The target is a HEPN domain-containing protein.

Target sequence: MDKDEWFKQADYDMDTAEFMFSGERYFYSVFMCHLSIEKALKGLYIRKFKDAPPKTHNLLYLLEFIDLELTEDTYDFVFTLNRVSVLTRYPDDLQKMLEDYNKEKTNEILGKGKELLKWLKSK

Starting nanobody, numbered sequentially rather than by an antibody scheme: QWQLVESGGGLVQAGGSLRLSCTASGFTVSLHFMGWYRQTAGNEREWVAFIGDEGKTNYADSVKGRFTISRDNAKNTVYLQMNSLKPEDTAVYYCAAFDPSIFQLSWGQGTPVTVSS

Co-folded model of the target and the binder:
């Protein structure tokens, strides 16, 4: 899968994140937003190294390979978004994650995620 | 393979009504999150309406009170009833369904709607 296909898949994930927001499925919206950024970073990885990206969901780990200068605010956003990189099947962990996201929080995350995706794709 | 086929678009005068249909195959509409989007030339797709697997609905502010999403499970079809149409509603309308097996939306081919002033 080349960079353009990774970016295309990232766009699909962001579309799905907005769809989940419209249905008031806020955790799933944030989860899809994280997947979108992950795939965009994997697209940048394959452009730089011409080799398969690491099999990881950790955004910060992927950023270590990519020569990007992030503002402190952008880095803090990625750090916060990276919280959902560990998907758990334990009911208490899932319930807590579902409670952490409401309309206002999720809308803020989506706005920042869409801006970050656009910026990553410009690189 | 999931397929979505929209129909019912056309030309209508402002203040008029249209009912769009989205017939699904390869999956059961009542078990999935579905919605309607619209797109004008040169712009991003805009979300219009949502219907969940439990029947909960939601709408974009621009269409709330004028548009109604519904489904007919026997026909495996989702509808968009569009009333009090405005020229701003002119767009290609797309049906969408979330496929949880691939975590992606599946899209129809679209049905054009033109609202003349």
């Amino acid at each position: 899968m080349d960079k353009d296909e990774w970016f295309k898949q990232a766009d699909y994930d962001m579309d799905t994140a907005e769809f989940m927001f419209s249905g008031e499925r806020y955790f799933y919206s944030v989860f899809m937003c994280h997947l979108s950024i992950e795939k965009a970073l994997k697209g940048l990885y394959i452009r730089k190294f011409k080799d398969a990206p690491p099999k990881t969901h950790n955004l910060l780990y992927l950023l270590e390979f990519i020569d990007l200068e992030l503002t402190e605010d952008t880095y803090d956003f990625v750090f916060t978004l990276n919280r959902v990189s560990v998907l758990t099947r334990y009911p208490d962990d899932l319930q807590k994650m579902l409670e952490d996201y409401n309309k206002e929080k999720t809308n803020e995350i989506l706005g920042k995620g869409k801006e970050l995706l656009k910026w990553l794709k410009s690189k | 393979q999931w397929q979505l086929v929209e129909s019912g678009g056309g030309l209508v005068q402002a203040g008029g009504s249209l009912r769009l249909s989205c017939t699904a195959s390869g999956f059961t509409v009542s078990l999935h999150f579905m919605g309607w989007y619209r797109q004008t030339a040169g712009n991003e797709r805009e979300w219009v309406a949502f219907i969940g697997d439990e029947g909960k609905t939601n709408y974009a502010d621009s269409v709330k009170g004028r548009f109604t999403i519904s489904r007919d499970n026997a026909k495996n079809t989702v509808y968009l009833q569009m009333n009090s149409l405005k020229p701003e509603d002119t767009a290609v309308y797309y049906c969408a369904a979330f496929d949880p097996s691939i975590f992606q939306l599946s899209w129809g081919q679209g049905t054009p709607v033109t609202v003349s002033s």

All structures and effects on binding described here are computed, not measured.

Taken as a pair, G to N at binder position 35 and F to P at position 98 appear to disfavor predicted binding strongly. In the starting design, F98 of CDR3 rests against the target's helical residues T16, F19 and M20, while framework G35 only grazes target F19. The variant cannot be placed reliably on the target. Proline removes a broad hydrophobic surface and asparagine adds polar bulk, so either could be responsible.

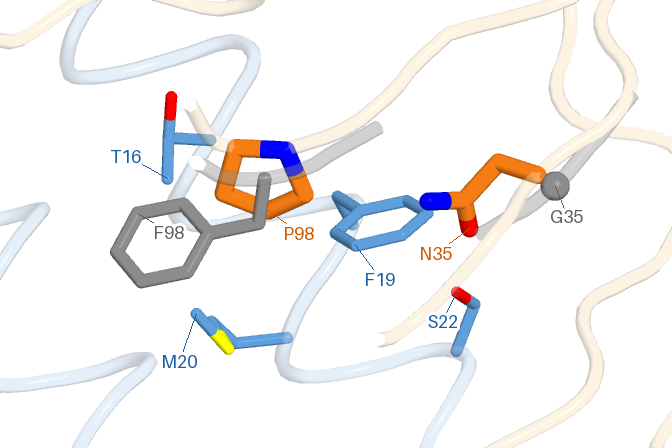
F to P at position 98 and G to N at position 35, overlaid on the earlier pose, with old side chains gray, new ones orange and target T16, F19, M20 and S22 blue. Only one of the repeated predictions is pictured each time, with dashes for its possible hydrogen bonds; the discussion ignores those that don't recur across predictions.

Provided F to M at position 50 and L to P at position 105 are present, the binder's hold is expected to loosen. Binder F50, in CDR2, covers target F19, S22 and G23, and binder L105, in CDR3, meets target T16 and F19. No dependable complex emerges for the variant. Losing the flat ring, constraining the loop with proline, or both may disturb the fit around target F19.

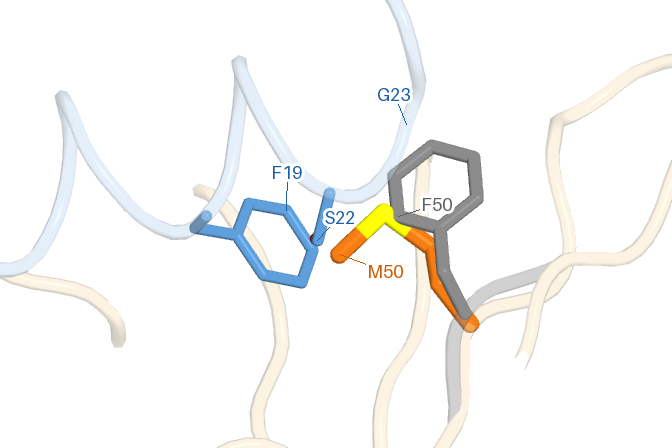
F to M at position 50, overlaid on the earlier pose beside target F19, S22 and G23.

With F to S at position 98, predicted binding weakens sharply. The variant's placement is uncertain, but a small, polar serine is unlikely to cover target T16, F19 and M20 as the phenyl ring does. This single change suggests that binder F98 is a hydrophobic anchor.

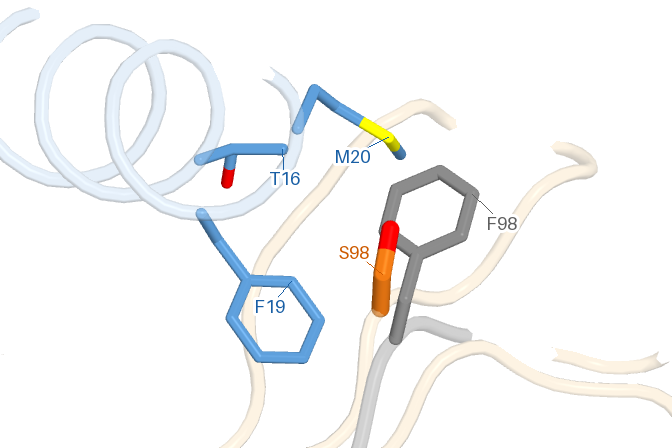
F to S at position 98, with target T16, F19 and M20.

The binder is changed from Q to H at position 104. What follows is a large predicted impairment. This CDR3 glutamine hydrogen-bonds to target Q9 and lies against target Y12, whereas the histidine variant has no well-defined binding mode. Histidine can also form hydrogen bonds, but its rigid ring may not reach where the flexible amide does.

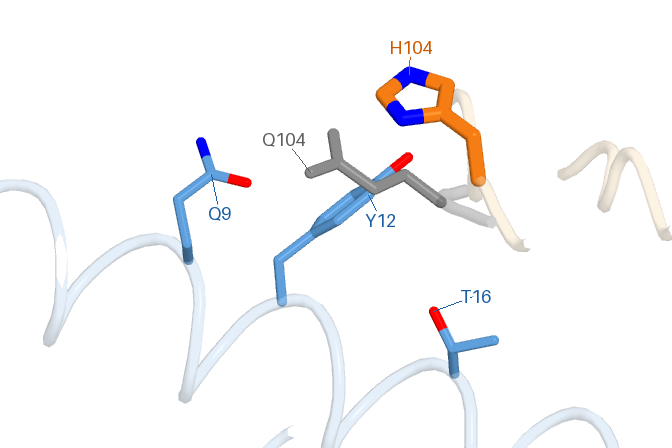
Q to H at position 104, with target Q9, Y12 and T16.

Taken on its own, G to R at position 35 appears to disfavor binding greatly in the prediction. Glycine makes only marginal contact with target F19, and the arginine variant yields no trustworthy arrangement. Glycine's value may be the room it leaves, which would also fit the earlier variant containing asparagine here.

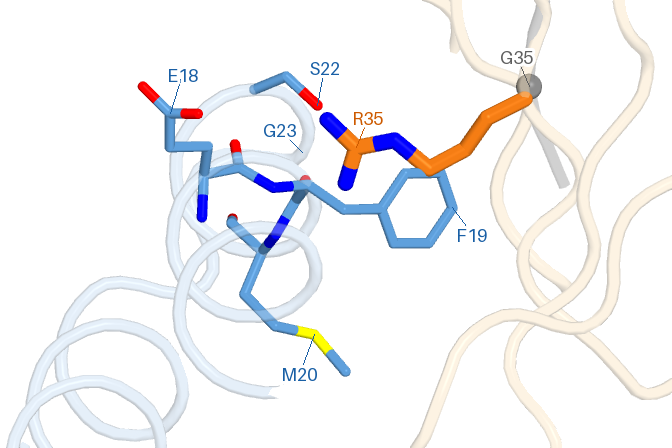
G to R at position 35, overlaid on the earlier pose near target E18, F19, M20, S22 and G23.

Provided K to H at position 56 is present, the binder's hold is predicted to tighten. The CDR2 lysine forms a salt bridge with target E24, and histidine replaces it with a hydrogen bond to the same residue. Nearby, binder E54 gains a salt bridge to target R25. The benefit may therefore come from how CDR2 as a whole meets this target loop. The variant becomes the best design so far.

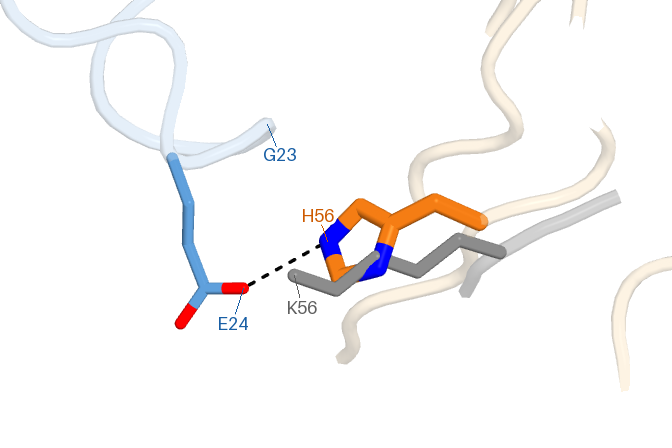
K to H at position 56, with target G23 and E24.

With E to A at position 54 and H back to K at position 56, modelled binding weakens. Lysine recovers its salt bridge to target E24, but alanine cannot pair with target R25 and finds no lasting contact. Binder Q104 also loses its packing against target Y12. Because the variant undoes a favorable change as well, the cost of removing the glutamate cannot be separated out. E54 and H56 stay in the binder.

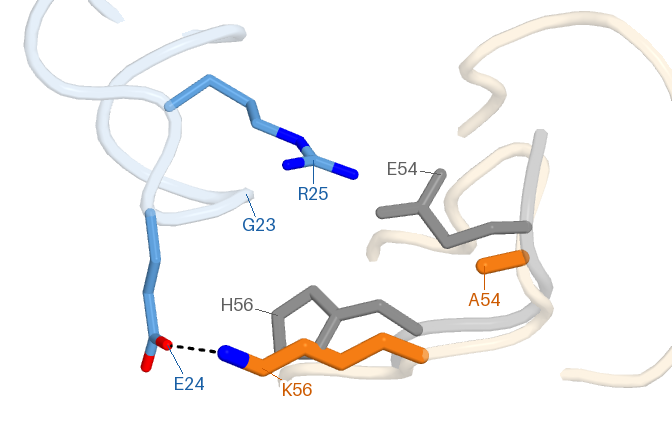
E to A at position 54 and H to K at position 56, with target G23, E24 and R25.

The binder is changed from L to I at position 105, and the predicted result is impaired binding. Isoleucine still meets target T16 and F19 and adds target D15. Elsewhere, however, binder E54 loses its salt bridge to target R25, and binder F103 comes away from target F31. Branching closer to the backbone may shift the binder's seating enough to outweigh the local gain.

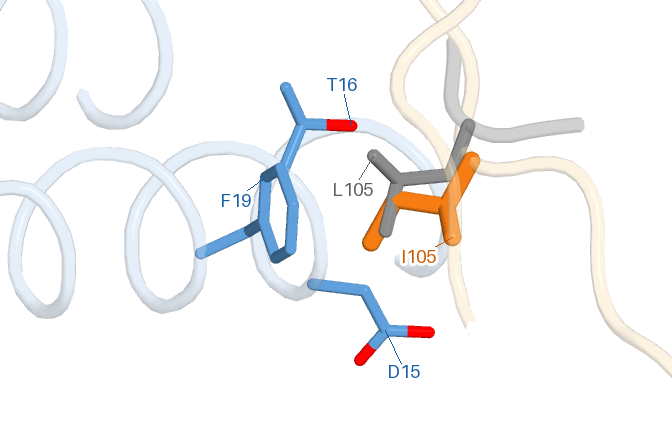
L to I at position 105, with target D15, T16 and F19.

By itself, G to R at position 52 appears to disfavor computed binding strongly. This CDR2 glycine has no persistent contact with the target, and the variant cannot be positioned with confidence, so contacts do not explain the loss. Arginine might distort the loop or bring positive charge too near target R25.

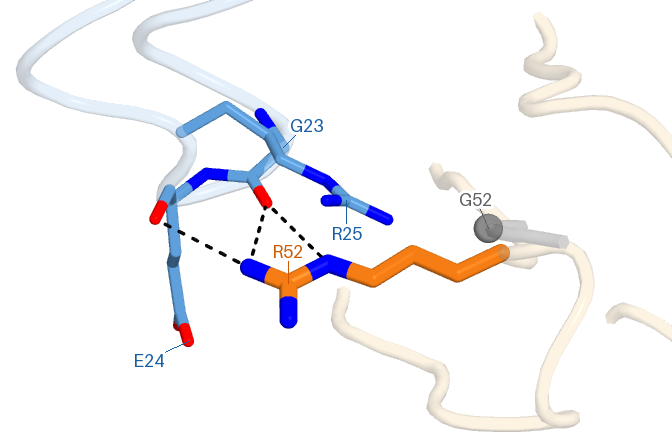
G to R at position 52, with target G23, E24 and R25.

Once L to E at position 105 is present, the binder's hold is expected to loosen greatly. Leucine offers target T16 and F19 a nonpolar surface, and with glutamate no convincing complex forms. A likely reason is the cost of stripping water from a carboxylate at such a site, perhaps compounded by repulsion from target D15.

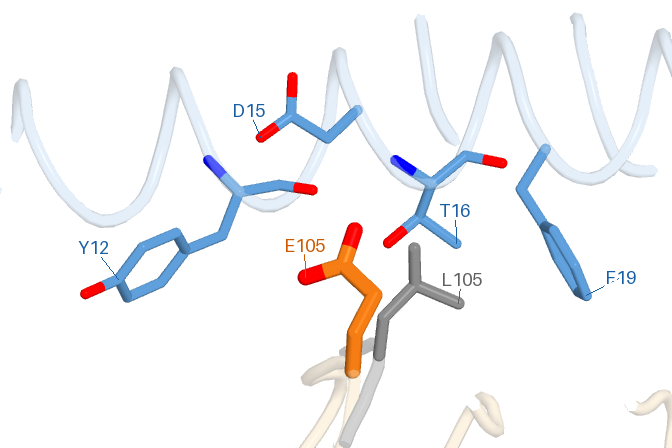
L to E at position 105, overlaid on the earlier pose beside target Y12, D15, T16 and F19.

With F to L at position 50 and Q to M at position 104, predicted binding weakens severely. The new contacts are unresolved, but leucine lacks the flat ring that spans target F19, S22 and G23, and methionine lacks the amide that bonds to target Q9. Both substitutes are broadly similar in size to the originals, which suggests that shape or hydrogen bonding matters, although neither change is isolated.

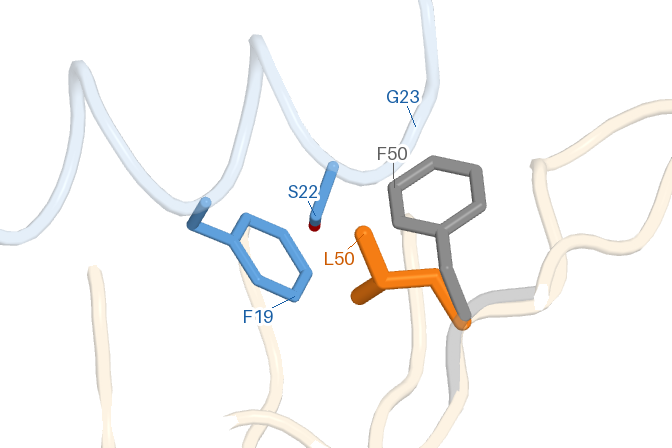
F to L at position 50, overlaid on the earlier pose near target F19, S22 and G23.

The binder is changed from L to Y at position 105. A large loss of predicted binding follows, and the modelled arrangement becomes unreliable. Tyrosine may be too large or too polar for leucine's place against target T16 and F19. Together with the isoleucine and glutamate results, this points to a site that selects for shape as well as hydrophobicity.

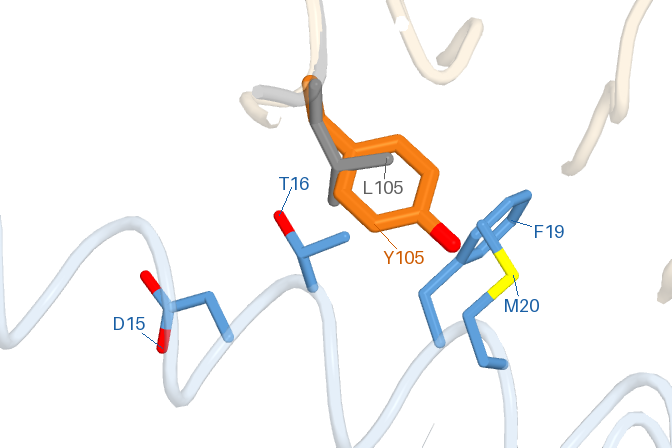
L to Y at position 105, overlaid on the earlier pose beside target D15, T16, F19 and M20.

Taken on its own, N to T at position 58 appears to favor binding in the model. Threonine keeps this CDR2 position's hydrogen bond to the backbone of target S22 and adds packing against target E24, plausibly helped by its methyl group. The gain comes despite losses elsewhere: target S22 gives up its hydrogen bond with binder W47 and its packing with binder F50, and target R25 its salt bridge with binder E54. The contacts thus explain the result only in part. T58 joins H56 in the best design so far.

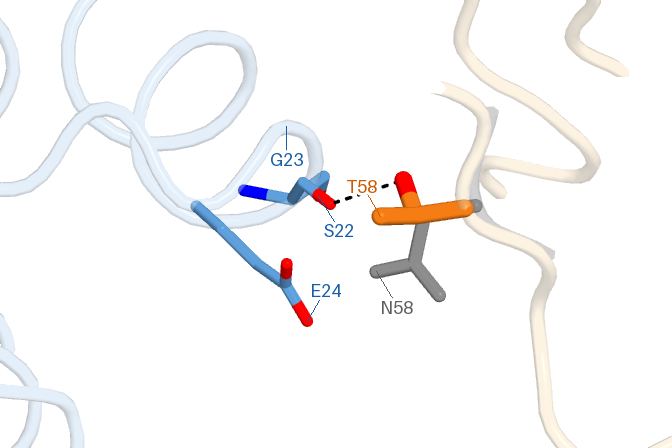
N to T at position 58, with target S22, G23 and E24.

Provided G to R at position 52 and H to Y at position 56 are present, the binder's hold is predicted to loosen drastically. The variant replaces the histidine that hydrogen-bonds to the target's loop, and its own contacts cannot be assigned. Since arginine at position 52 is already damaging in an earlier design, little can be concluded about the tyrosine.

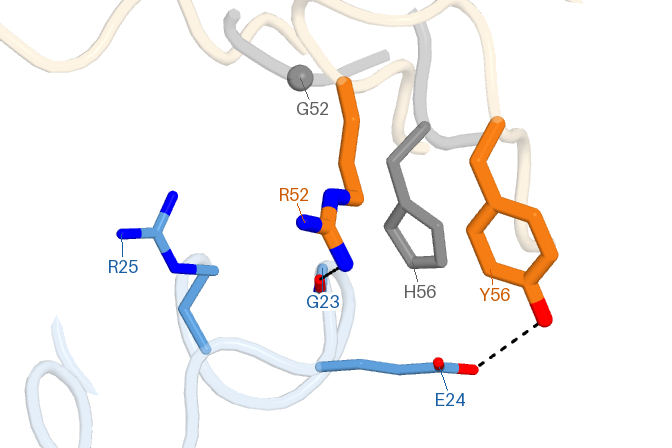
G to R at position 52 and H to Y at position 56, with target G23, E24 and R25.

With G to R at position 52 alone, now in the design carrying T58, computed binding again weakens sharply. As before, replacing a glycine that makes no stable contact leaves no credible binding mode. The tyrosine is not needed for a large loss, and threonine at position 58 does not rescue the arginine.

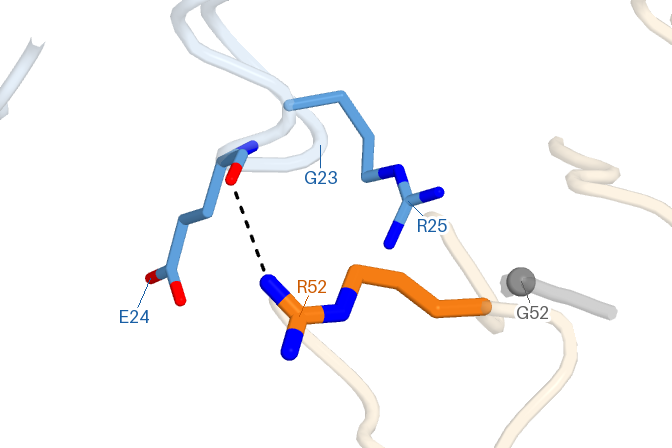
G to R at position 52, shown beside target G23, E24 and R25.

The binder is changed from F to D at position 33 and from F to L at position 103. What follows for predicted binding is enhancement. In CDR1, F33 lies against target F19, M20, R25 and Y28. Aspartate keeps the contacts with F19 and R25 and adds a salt bridge to that arginine. In CDR3, F103 touches target F31 and M32, while leucine keeps M32 and gains a backbone hydrogen bond to target T16. The hydrogen bond from binder W47 to target S22 returns, as does the salt bridge from binder E54 to target R25. Better charge pairing and an adjusted CDR3 fit may repay the lost aromatic surface, but neither change can be credited alone. Both are kept.

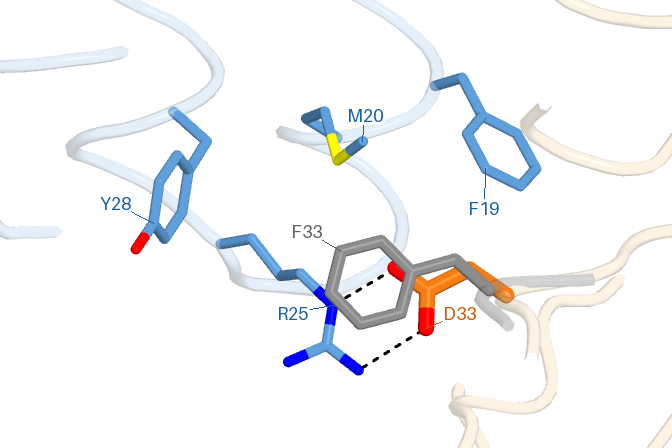
F to D at position 33, with target F19, M20, R25 and Y28.

The best design overall carries F to D at position 33, K to H at position 56, N to T at position 58 and F to L at position 103. It is predicted to bind far better than the starting nanobody, and its interface is modelled with confidence.

Final sequence: QWQLVESGGGLVQAGGSLRLSCTASGFTVSLHDMGWYRQTAGNEREWVAFIGDEGHTTYADSVKGRFTISRDNAKNTVYLQMNSLKPEDTAVYYCAAFDPSILQLSWGQGTPVTVSS

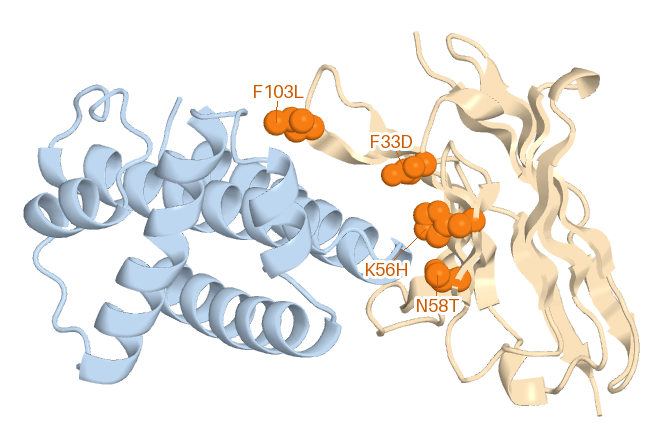
The whole final complex, with the target pale blue, the binder pale orange and the side chains that differ from the start as orange spheres.

The predictions favor a binder that surrounds target F19 with mostly aromatic and nonpolar side chains, here Y37, F50, F98 and L105. The evidence is clearest for phenylalanine at position 98, which also covers target T16 and M20, and for leucine at position 105. Further along CDR3's footprint, glutamine at position 104 supplies an amide for target Q9 and rests against target Y12, while leucine at position 103 suffices to meet target M32.

At the target's stretch from S22 to R25, the predictions favor polar partners. Binder D33, D53 and E54 form an acidic cluster around target R25. Binder W47 and T58 hydrogen-bond to target S22, and binder H56, in the final model, bonds to the backbone of target G23.

The changes to avoid, by these predictions, are arginine in place of the glycines at binder positions 35 and 52, serine at 98, histidine at 104, and isoleucine, glutamate or tyrosine at 105. Replacing binder F50 also looks unpromising, though that evidence comes only from paired changes.